The target, heat shock protein HslJ from Aquisalimonas (possibly a single domain of it): MRVRSTLVLAGVVLAGCATDPQPETVRPVSMDEPPEALVGDWRVVGAVDPQGQYLEPEAVPFSIEIASDGQVAGSAACNSWNAQVEHVDDDHLRFGAIGLTRAACQIQNADARAFEALFVTNLTRTMEWSRSSDTLVLHFQDGQEWELTAPD

The starting design, a 91-residue minibinder: NRRRRANRFLHGNADVIRKMLKMGAKMRRALNTAKALYLSGEISEEEFEERLEELREEYIEFAKKQGVSEEDARAQIELMESVVLAGLENQ

Here is the predicted structure of the unmutated complex.
């Protein structure tokens, strides 16, 4: 009567060992390796919105965590998100499709509430980046700017 | 790209970078105000140009105090103007 449960295991084991994930489409534009200057766990500490208002959203976590292999993850208030670096060069950064959890966050800080909308809607835009020491600045064509810092 | 280069020359410690971002935000607001006054007819074209020059001088002087060269500071405010004022030139 319990024999039906063991058949599921056989399928999983075969799938885990069977294939090379590197077919003829091995170099998609959806993942570039970021330079070391971009690799890190970046937390947003300030922003300029499209209207030129300076926001201080630091009370709520917004983060961009870039791994050396081009995987990207982070916090968007109470939500988490992930992506891949789709394009990067010395001046530009673009993420691919965004995976994002969709809880309704209770954000008391007005600047962070305003920034949540900017953060989640602009992650797939082409950004210009610059870094000085532990500060990363991302620039958008509409004049938006995000100020991020490396923790610790 | 000119915007990228301008931001590179704002390198410095975190405090300097924050000051420059806040000043840029102030300039964007002032440029938008000047644009709105011009489009509404409250100021003349001559008054508008004078206000733009005053804003450029204010920005450049502030940026130089932060260690930004005059050349880079001028490029930064000119880029900012081009973004804010783009609609005026499409007429």
């Amino acid at each position: 009567m319990r024999v039906r449960s063991t058949l599921v295991l056989a399928g999983v084991v075969l799938a885990g060992c069977a294939t090379d994930p590197q077919p003829e489409t091995v170099r998609p534009v959806s993942m570039d390796e970021p330079p070391e200057a971009l690799v890190g766990d970046w937390r947003v500490v300030g922003a300029v919105d499209p209207q030129g208002q300076y926001l201080e959203p630091e009370a709520v976590p917004f983060s961009i965590e870039i791994a050396s292999d081009g995987q990207v993850a982070g916090s968007a208030a109470c939500n988490s998100w992930n992506a891949q670096v789709e394009h990067v060069d010395d001046d530009h950064l673009r993420f691919g499709a965004i995976g994002l959890t969709r809880a309704a966050c209770q954000i008391q800080n007005a600047d962070a509430r305003a920034f949540e909308a900017l953060f989640v809607t602009n992650l797939t835009r082409t950004m210009e980046w610059s870094r000085s020491s532990d500060t990363l600045v991302l620039h958008f064509q509409d004049g938006q700017e995000w100020e991020l810092t490396a923790p610790d | 790209n000119r915007r990228r280069r301008a931001n590179r020359f704002l390198h410095g410690n975190a405090d300097v970078i924050r000051k420059m971002l806040k000043m840029g935000a102030k300039m964007r607001r002032a440029l938008n105000t000047a644009k709105a006054l011009y489009l509404s007819g409250e100021i003349s074209e001559e008054e508008f140009e004078e206000r733009l020059e005053e804003l450029r001088e204010e920005y450049i002087e502030f940026a130089k105090k932060q260690g930004v060269s005059e050349e880079d500071a001028r490029a930064q405010i000119e880029l900012m103007e081009s973004v804010v004022l783009a609609g005026l030139e499409n007429q």

The site lay mainly on target strands, against which the binder rested its first helix. Binder Ile17 touched target Thr135, binder Leu21 lay against target Glu145 and Glu147, and binder Arg18 formed a salt bridge with that same Glu147. Farther along, binder Ala25, Arg28 and Arg29 met the target region from Val48 to Gln53. All structures and effects on binding described here were computed, not measured.

## Step 1: L21F+A25L

The pair L21F+A25L was predicted to be very harmful. Binder Leu21 had rested on target Glu145 and Glu147, and binder Ala25 on target Val48; with both enlarged, no reliable binding arrangement emerged. Crowding was a plausible cause, though neither change could be blamed alone. The starting sequence remained the working design.

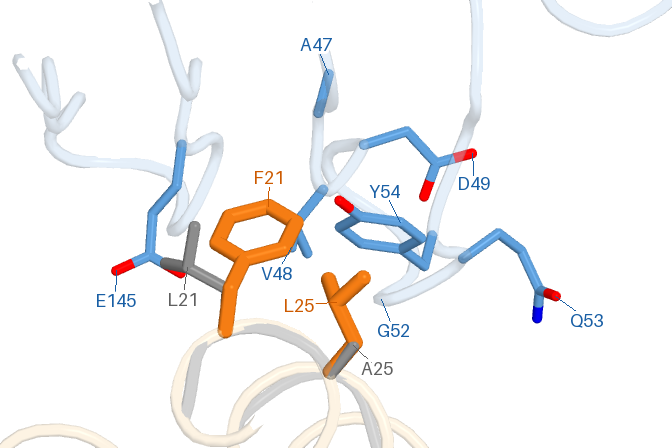
L21F+A25L overlaid on the earlier pose near target Val48, Tyr54 and Glu145, with old side chains gray, new ones orange and target residues blue. The close-ups each come from a single predicted structure, whose polar contacts are dashed; the description keeps to bonds found in a majority of the models.

## Step 2: L10V+G24R

With L10V+G24R, binding became far more likely, by the model. Neither position had made steady contact before. Now Val10, in a binder loop, nestled against target Ser130, Arg131 and Val137, while binder Arg24 formed a salt bridge with target Glu145. The binder shifted, and its Arg3 and Asn7 reached target Glu128. Either change could have contributed, and both entered the working design.

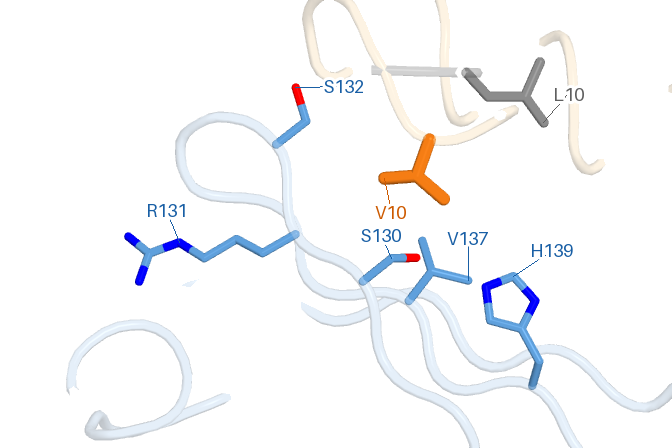
L10V beside target Ser130, Arg131 and Val137.

## Step 3: V10G+N32R

V10G+N32R made binding far less likely, by the model, and was discarded. The binder could no longer be placed with confidence. Glycine removed the side chain lying on target Val137, whereas binder Asn32 had only grazed target Gln51. Losing valine seemed the likelier cause, but was not tested alone.

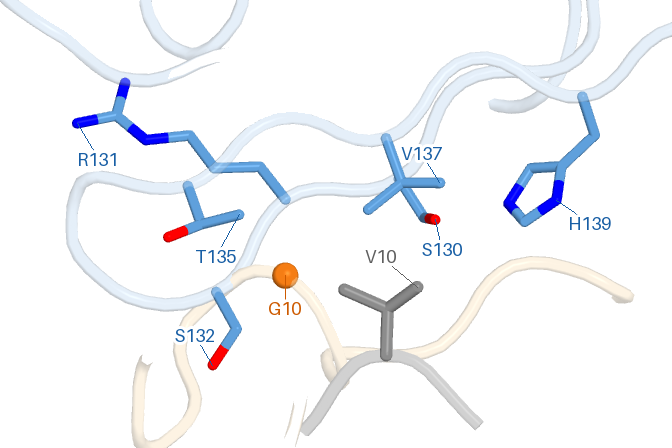
V10G overlaid on the earlier pose near target Ser130, Arg131 and Val137.

## Step 4: K26S

K26S was predicted to be harmless, but offered no gain and was not kept. Lysine and serine alike only brushed target Gly52, suggesting little role for this side chain. Elsewhere, binder Arg8 and Phe9 replaced Arg3 and Asn7 against target Glu128.

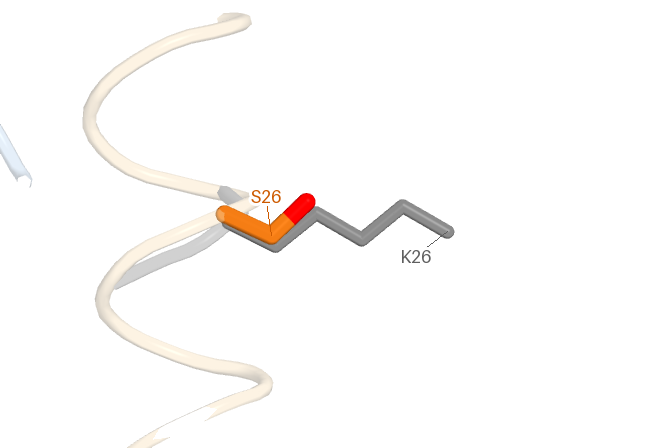
K26S, with no target residue near enough to draw.

## Step 5: R29P

The model found R29P very harmful, so arginine stayed. Binder Arg29 had leaned on target Gly52 and hydrogen-bonded to its backbone; proline scarcely reached target Gln51. Proline cannot donate that bond, and it may also have distorted the helix.

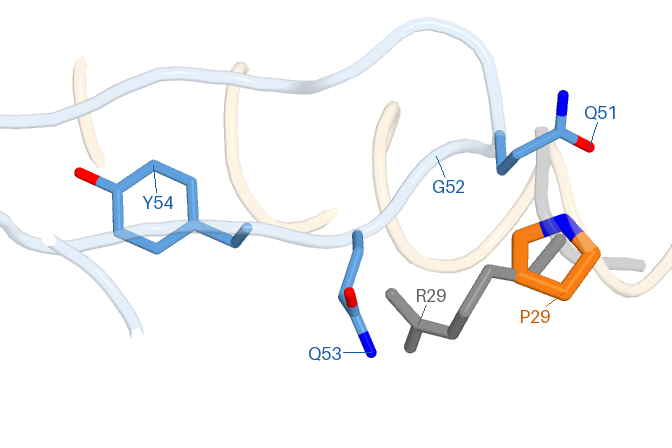
R29P beside target Gln51, Gly52 and Gln53.

## Step 6: R24L

R24L left the binder far less likely to bind, by the model, and was dropped. The salt bridge to target Glu145 gave way to a glancing contact, and binder Leu21 lost touch with target Val48. A hydrophobic side chain apparently could not replace arginine's reach and charge.

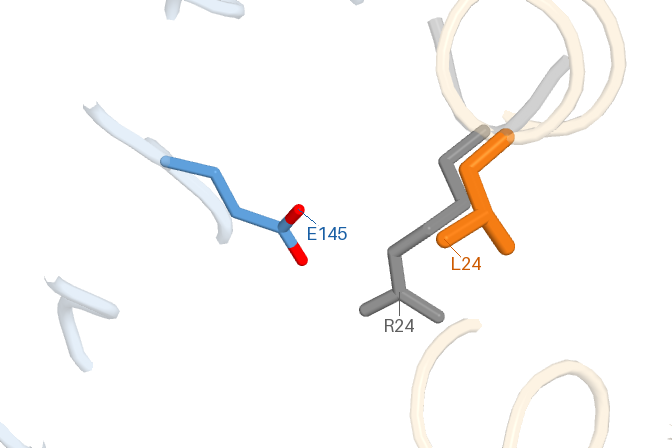
R24L beside target Glu145.

## Step 7: R18F

R18F was predicted to be harmful and was not adopted. Binder Arg18 had paired with target Glu147, whereas phenylalanine lay against target Tyr54. Binder Phe9 and Ile17 gained contacts, but Arg3 and Asn7 let go of target Glu128. The new packing seemingly did not repay the lost polar interactions.

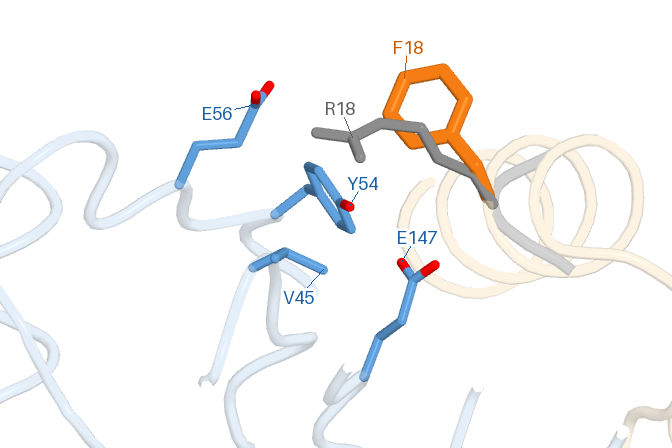
R18F among target Val45, Tyr54, Glu56 and Glu147.

## Step 8: L21Q

After L21Q, modelled binding was far less likely, and leucine was retained. Binder Leu21 had fitted against target Val48, Glu145 and Glu147; glutamine yielded no dependable pose. Glutamate has a nonpolar stem beneath its charged tip, so this patch probably suited a hydrocarbon better than an amide.

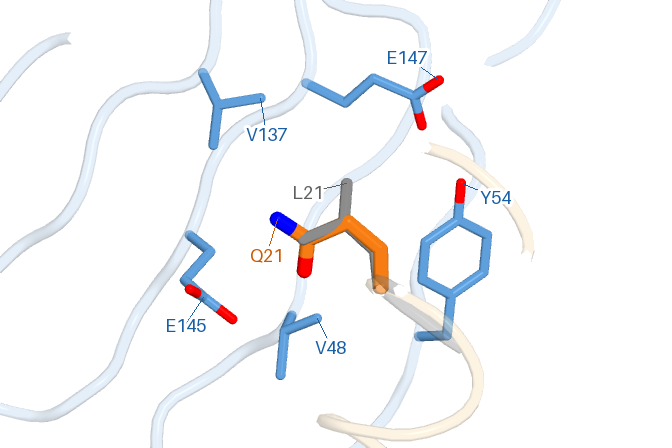
L21Q overlaid on the earlier pose near target Val48, Glu145 and Glu147.

## Step 9: H11W+R24G

Together, H11W+R24G were predicted to be very harmful, and neither was kept. Binder position 11 only skimmed target Ser132 with either side chain, while Gly24 gave up the bridge to target Glu145. The binder moved, its Arg8 taking over at target Glu128. The contacts pointed toward the loss of Arg24, although this step could not separate the changes.

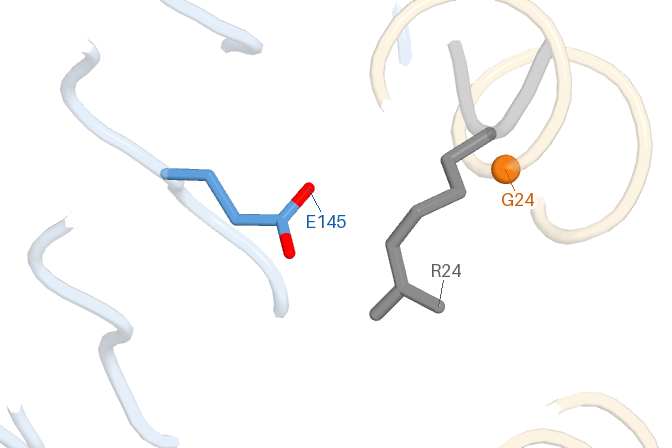
R24G beside target Glu145.

## Step 10: L21W

L21W was very harmful in the prediction and was set aside. Leucine's fit against target Val48, Glu145 and Glu147 gave way to an uncertain placement of the whole binder. Tryptophan is hydrophobic but much bulkier, which suggested that size mattered here as well as polarity.

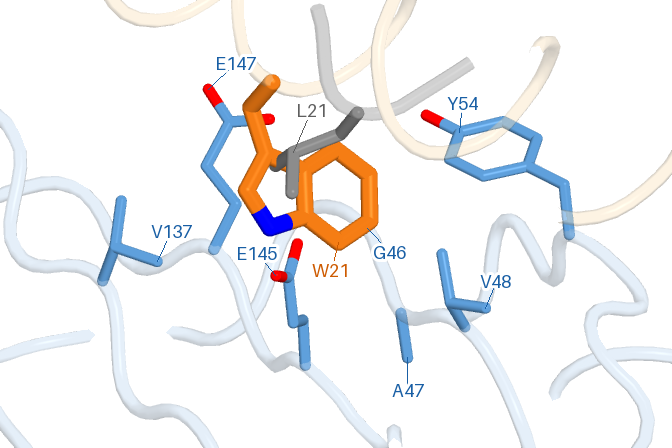
L21W among target Val48, Tyr54, Glu145 and Glu147.

## Step 11: R18V

By the model, R18V made binding far less likely, so the working design stood. Valine lost the salt bridge to target Glu147 and hardly reached either that residue or target Tyr54. Short and uncharged, it probably had little to offer across this gap.

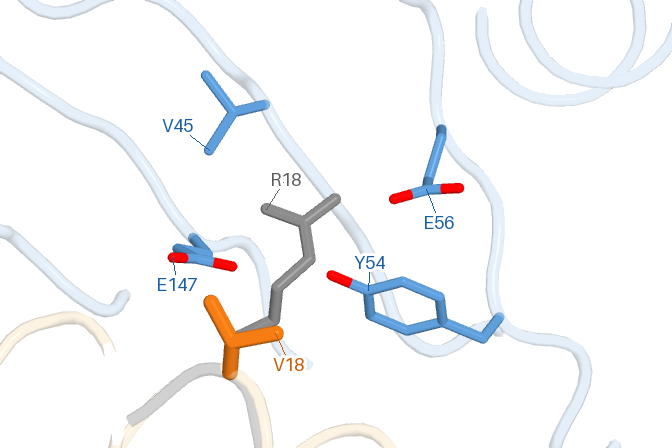
R18V near target Tyr54 and Glu147.

## Step 12: R3H

R3H was predicted to be helpful and joined the working design. Arg3, in a binder loop, had formed a salt bridge with target Glu128; histidine stayed against the same residue and hydrogen-bonded to it instead. These contacts did not explain the gain.

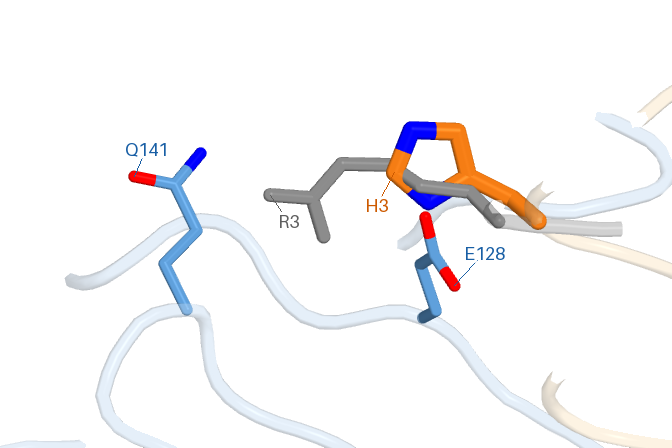
R3H beside target Glu128 and Gln141.

## Step 13: R24G

On its own, R24G was predicted to be very harmful and was rejected. The bridge to target Glu145 vanished, and binder His3 and Asn7 released target Glu128, although binder Arg28 gained a hydrogen bond to the backbone of target Pro50. This step isolated the value of Arg24, which may also have steadied distant contacts.

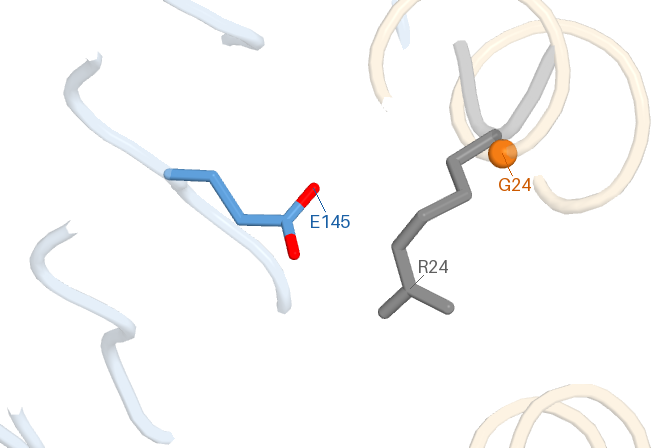
R24G next to target Glu145.

## Step 14: R4L+L21K

The R4L+L21K variant was far less likely to bind, by the model, and went no further. No convincing complex formed. Binder Arg4 had made a salt bridge with target Asp91, which leucine could not do, and lysine put a charge where binder Leu21 had met target Val48. Either could have been responsible.

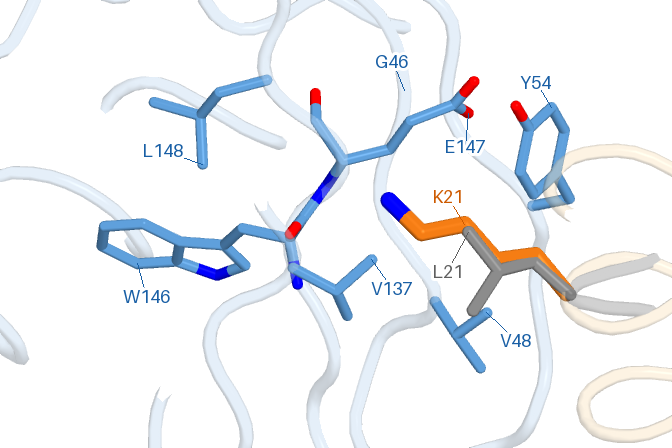
L21K overlaid on the earlier pose near target Val48, Val137 and Glu147.

## Step 15: R18Y

The prediction for R18Y was very harmful, and arginine again remained. In this working design, binder Arg18 had rested against target Glu147; tyrosine merely grazed target Glu56. The binder shifted, and its His3 and Asn7 lost target Glu128. Like phenylalanine, tyrosine appeared a poor substitute for a positive charge beside these acidic residues.

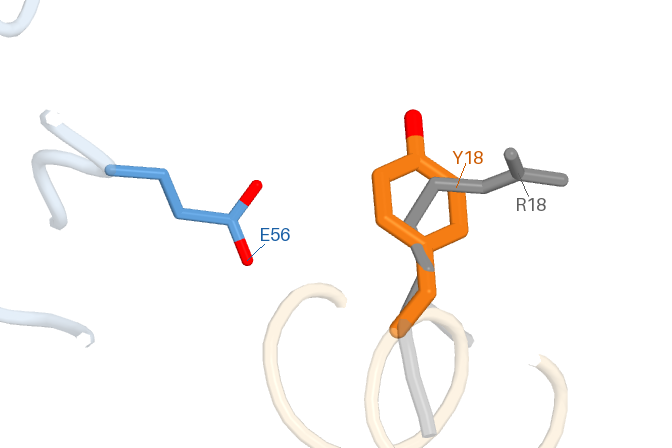
R18Y near target Glu56, with the old binder overlaid on the new pose.

## Step 16: R28I

R28I made binding more likely, by the model, and was carried forward. Binder Arg28 had touched target Pro50, Gln51, Gly52 and Gly143, hydrogen-bonding to the Gly143 backbone. Isoleucine kept only the packing against target Gln51 and Gly52. The contacts alone did not account for the benefit; perhaps a compact, nonpolar side chain cost less to immobilize and remove from water.

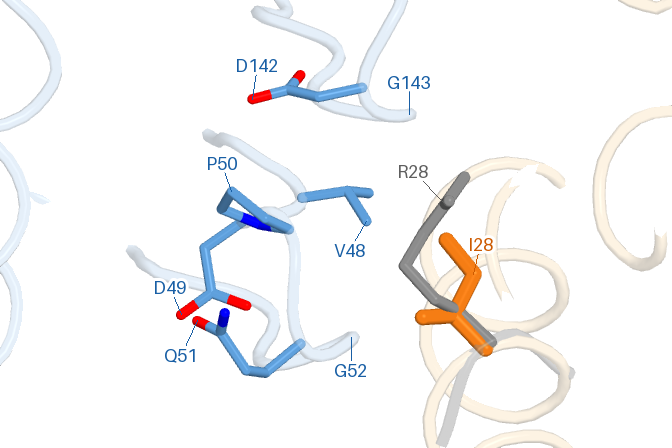
R28I among target Pro50, Gln51, Gly52 and Gly143.

## Step 17: R18E

R18E was predicted to be very harmful and was not retained. Binder Arg18 had formed a salt bridge with target Glu147, and reversing its charge left no trustworthy pose. Repulsion between the glutamates was a likely reason.

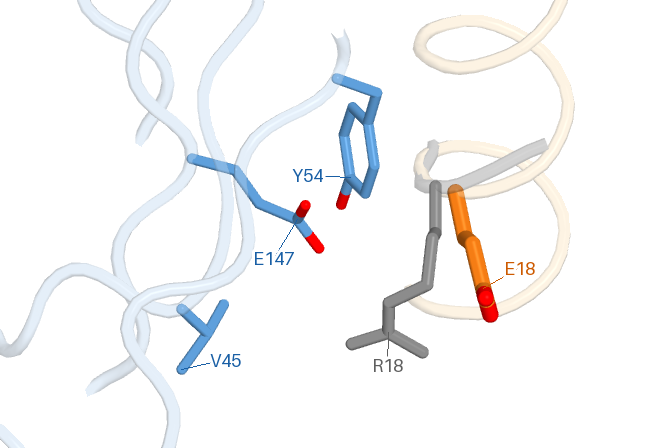
R18E overlaid on the earlier pose near target Val45, Tyr54 and Glu147.

## The resulting design

The best design carried R3H+L10V+G24R+R28I: NRHRRANRFVHGNADVIRKMLKMRAKMIRALNTAKALYLSGEISEEEFEERLEELREEYIEFAKKQGVSEEDARAQIELMESVVLAGLENQ

Its interface was modelled with confidence, and it was predicted to be far more likely to bind than the starting design.

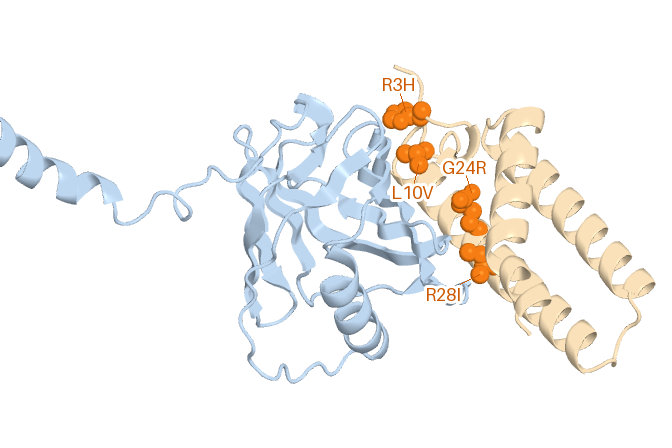
The whole final complex, with the target pale blue, the binder pale orange and side chains that differ from the start as orange spheres.

The predictions favored a binder helix with a medium-sized nonpolar residue flanked by long, positive ones: Leu21 against target Val48, Glu145 and Glu147, Arg18 paired with target Glu147, and Arg24 with target Glu145. Near target Gly52, they favored isoleucine over arginine at binder position 28, and Arg29 as a hydrogen-bond donor to the target backbone.

In the binder's opening loop, histidine was preferred to arginine at position 3, though it finally lay on target Ser130 while binder Arg4 and Asn7 engaged target Glu128. Binder Val10 supplied compact packing near target Val137, but its contribution was never isolated. Binder position 26 tolerated serine.

The predictions argued against polar or bulky replacements for binder Leu21, proline at position 29, and any loss of positive charge at positions 18 and 24.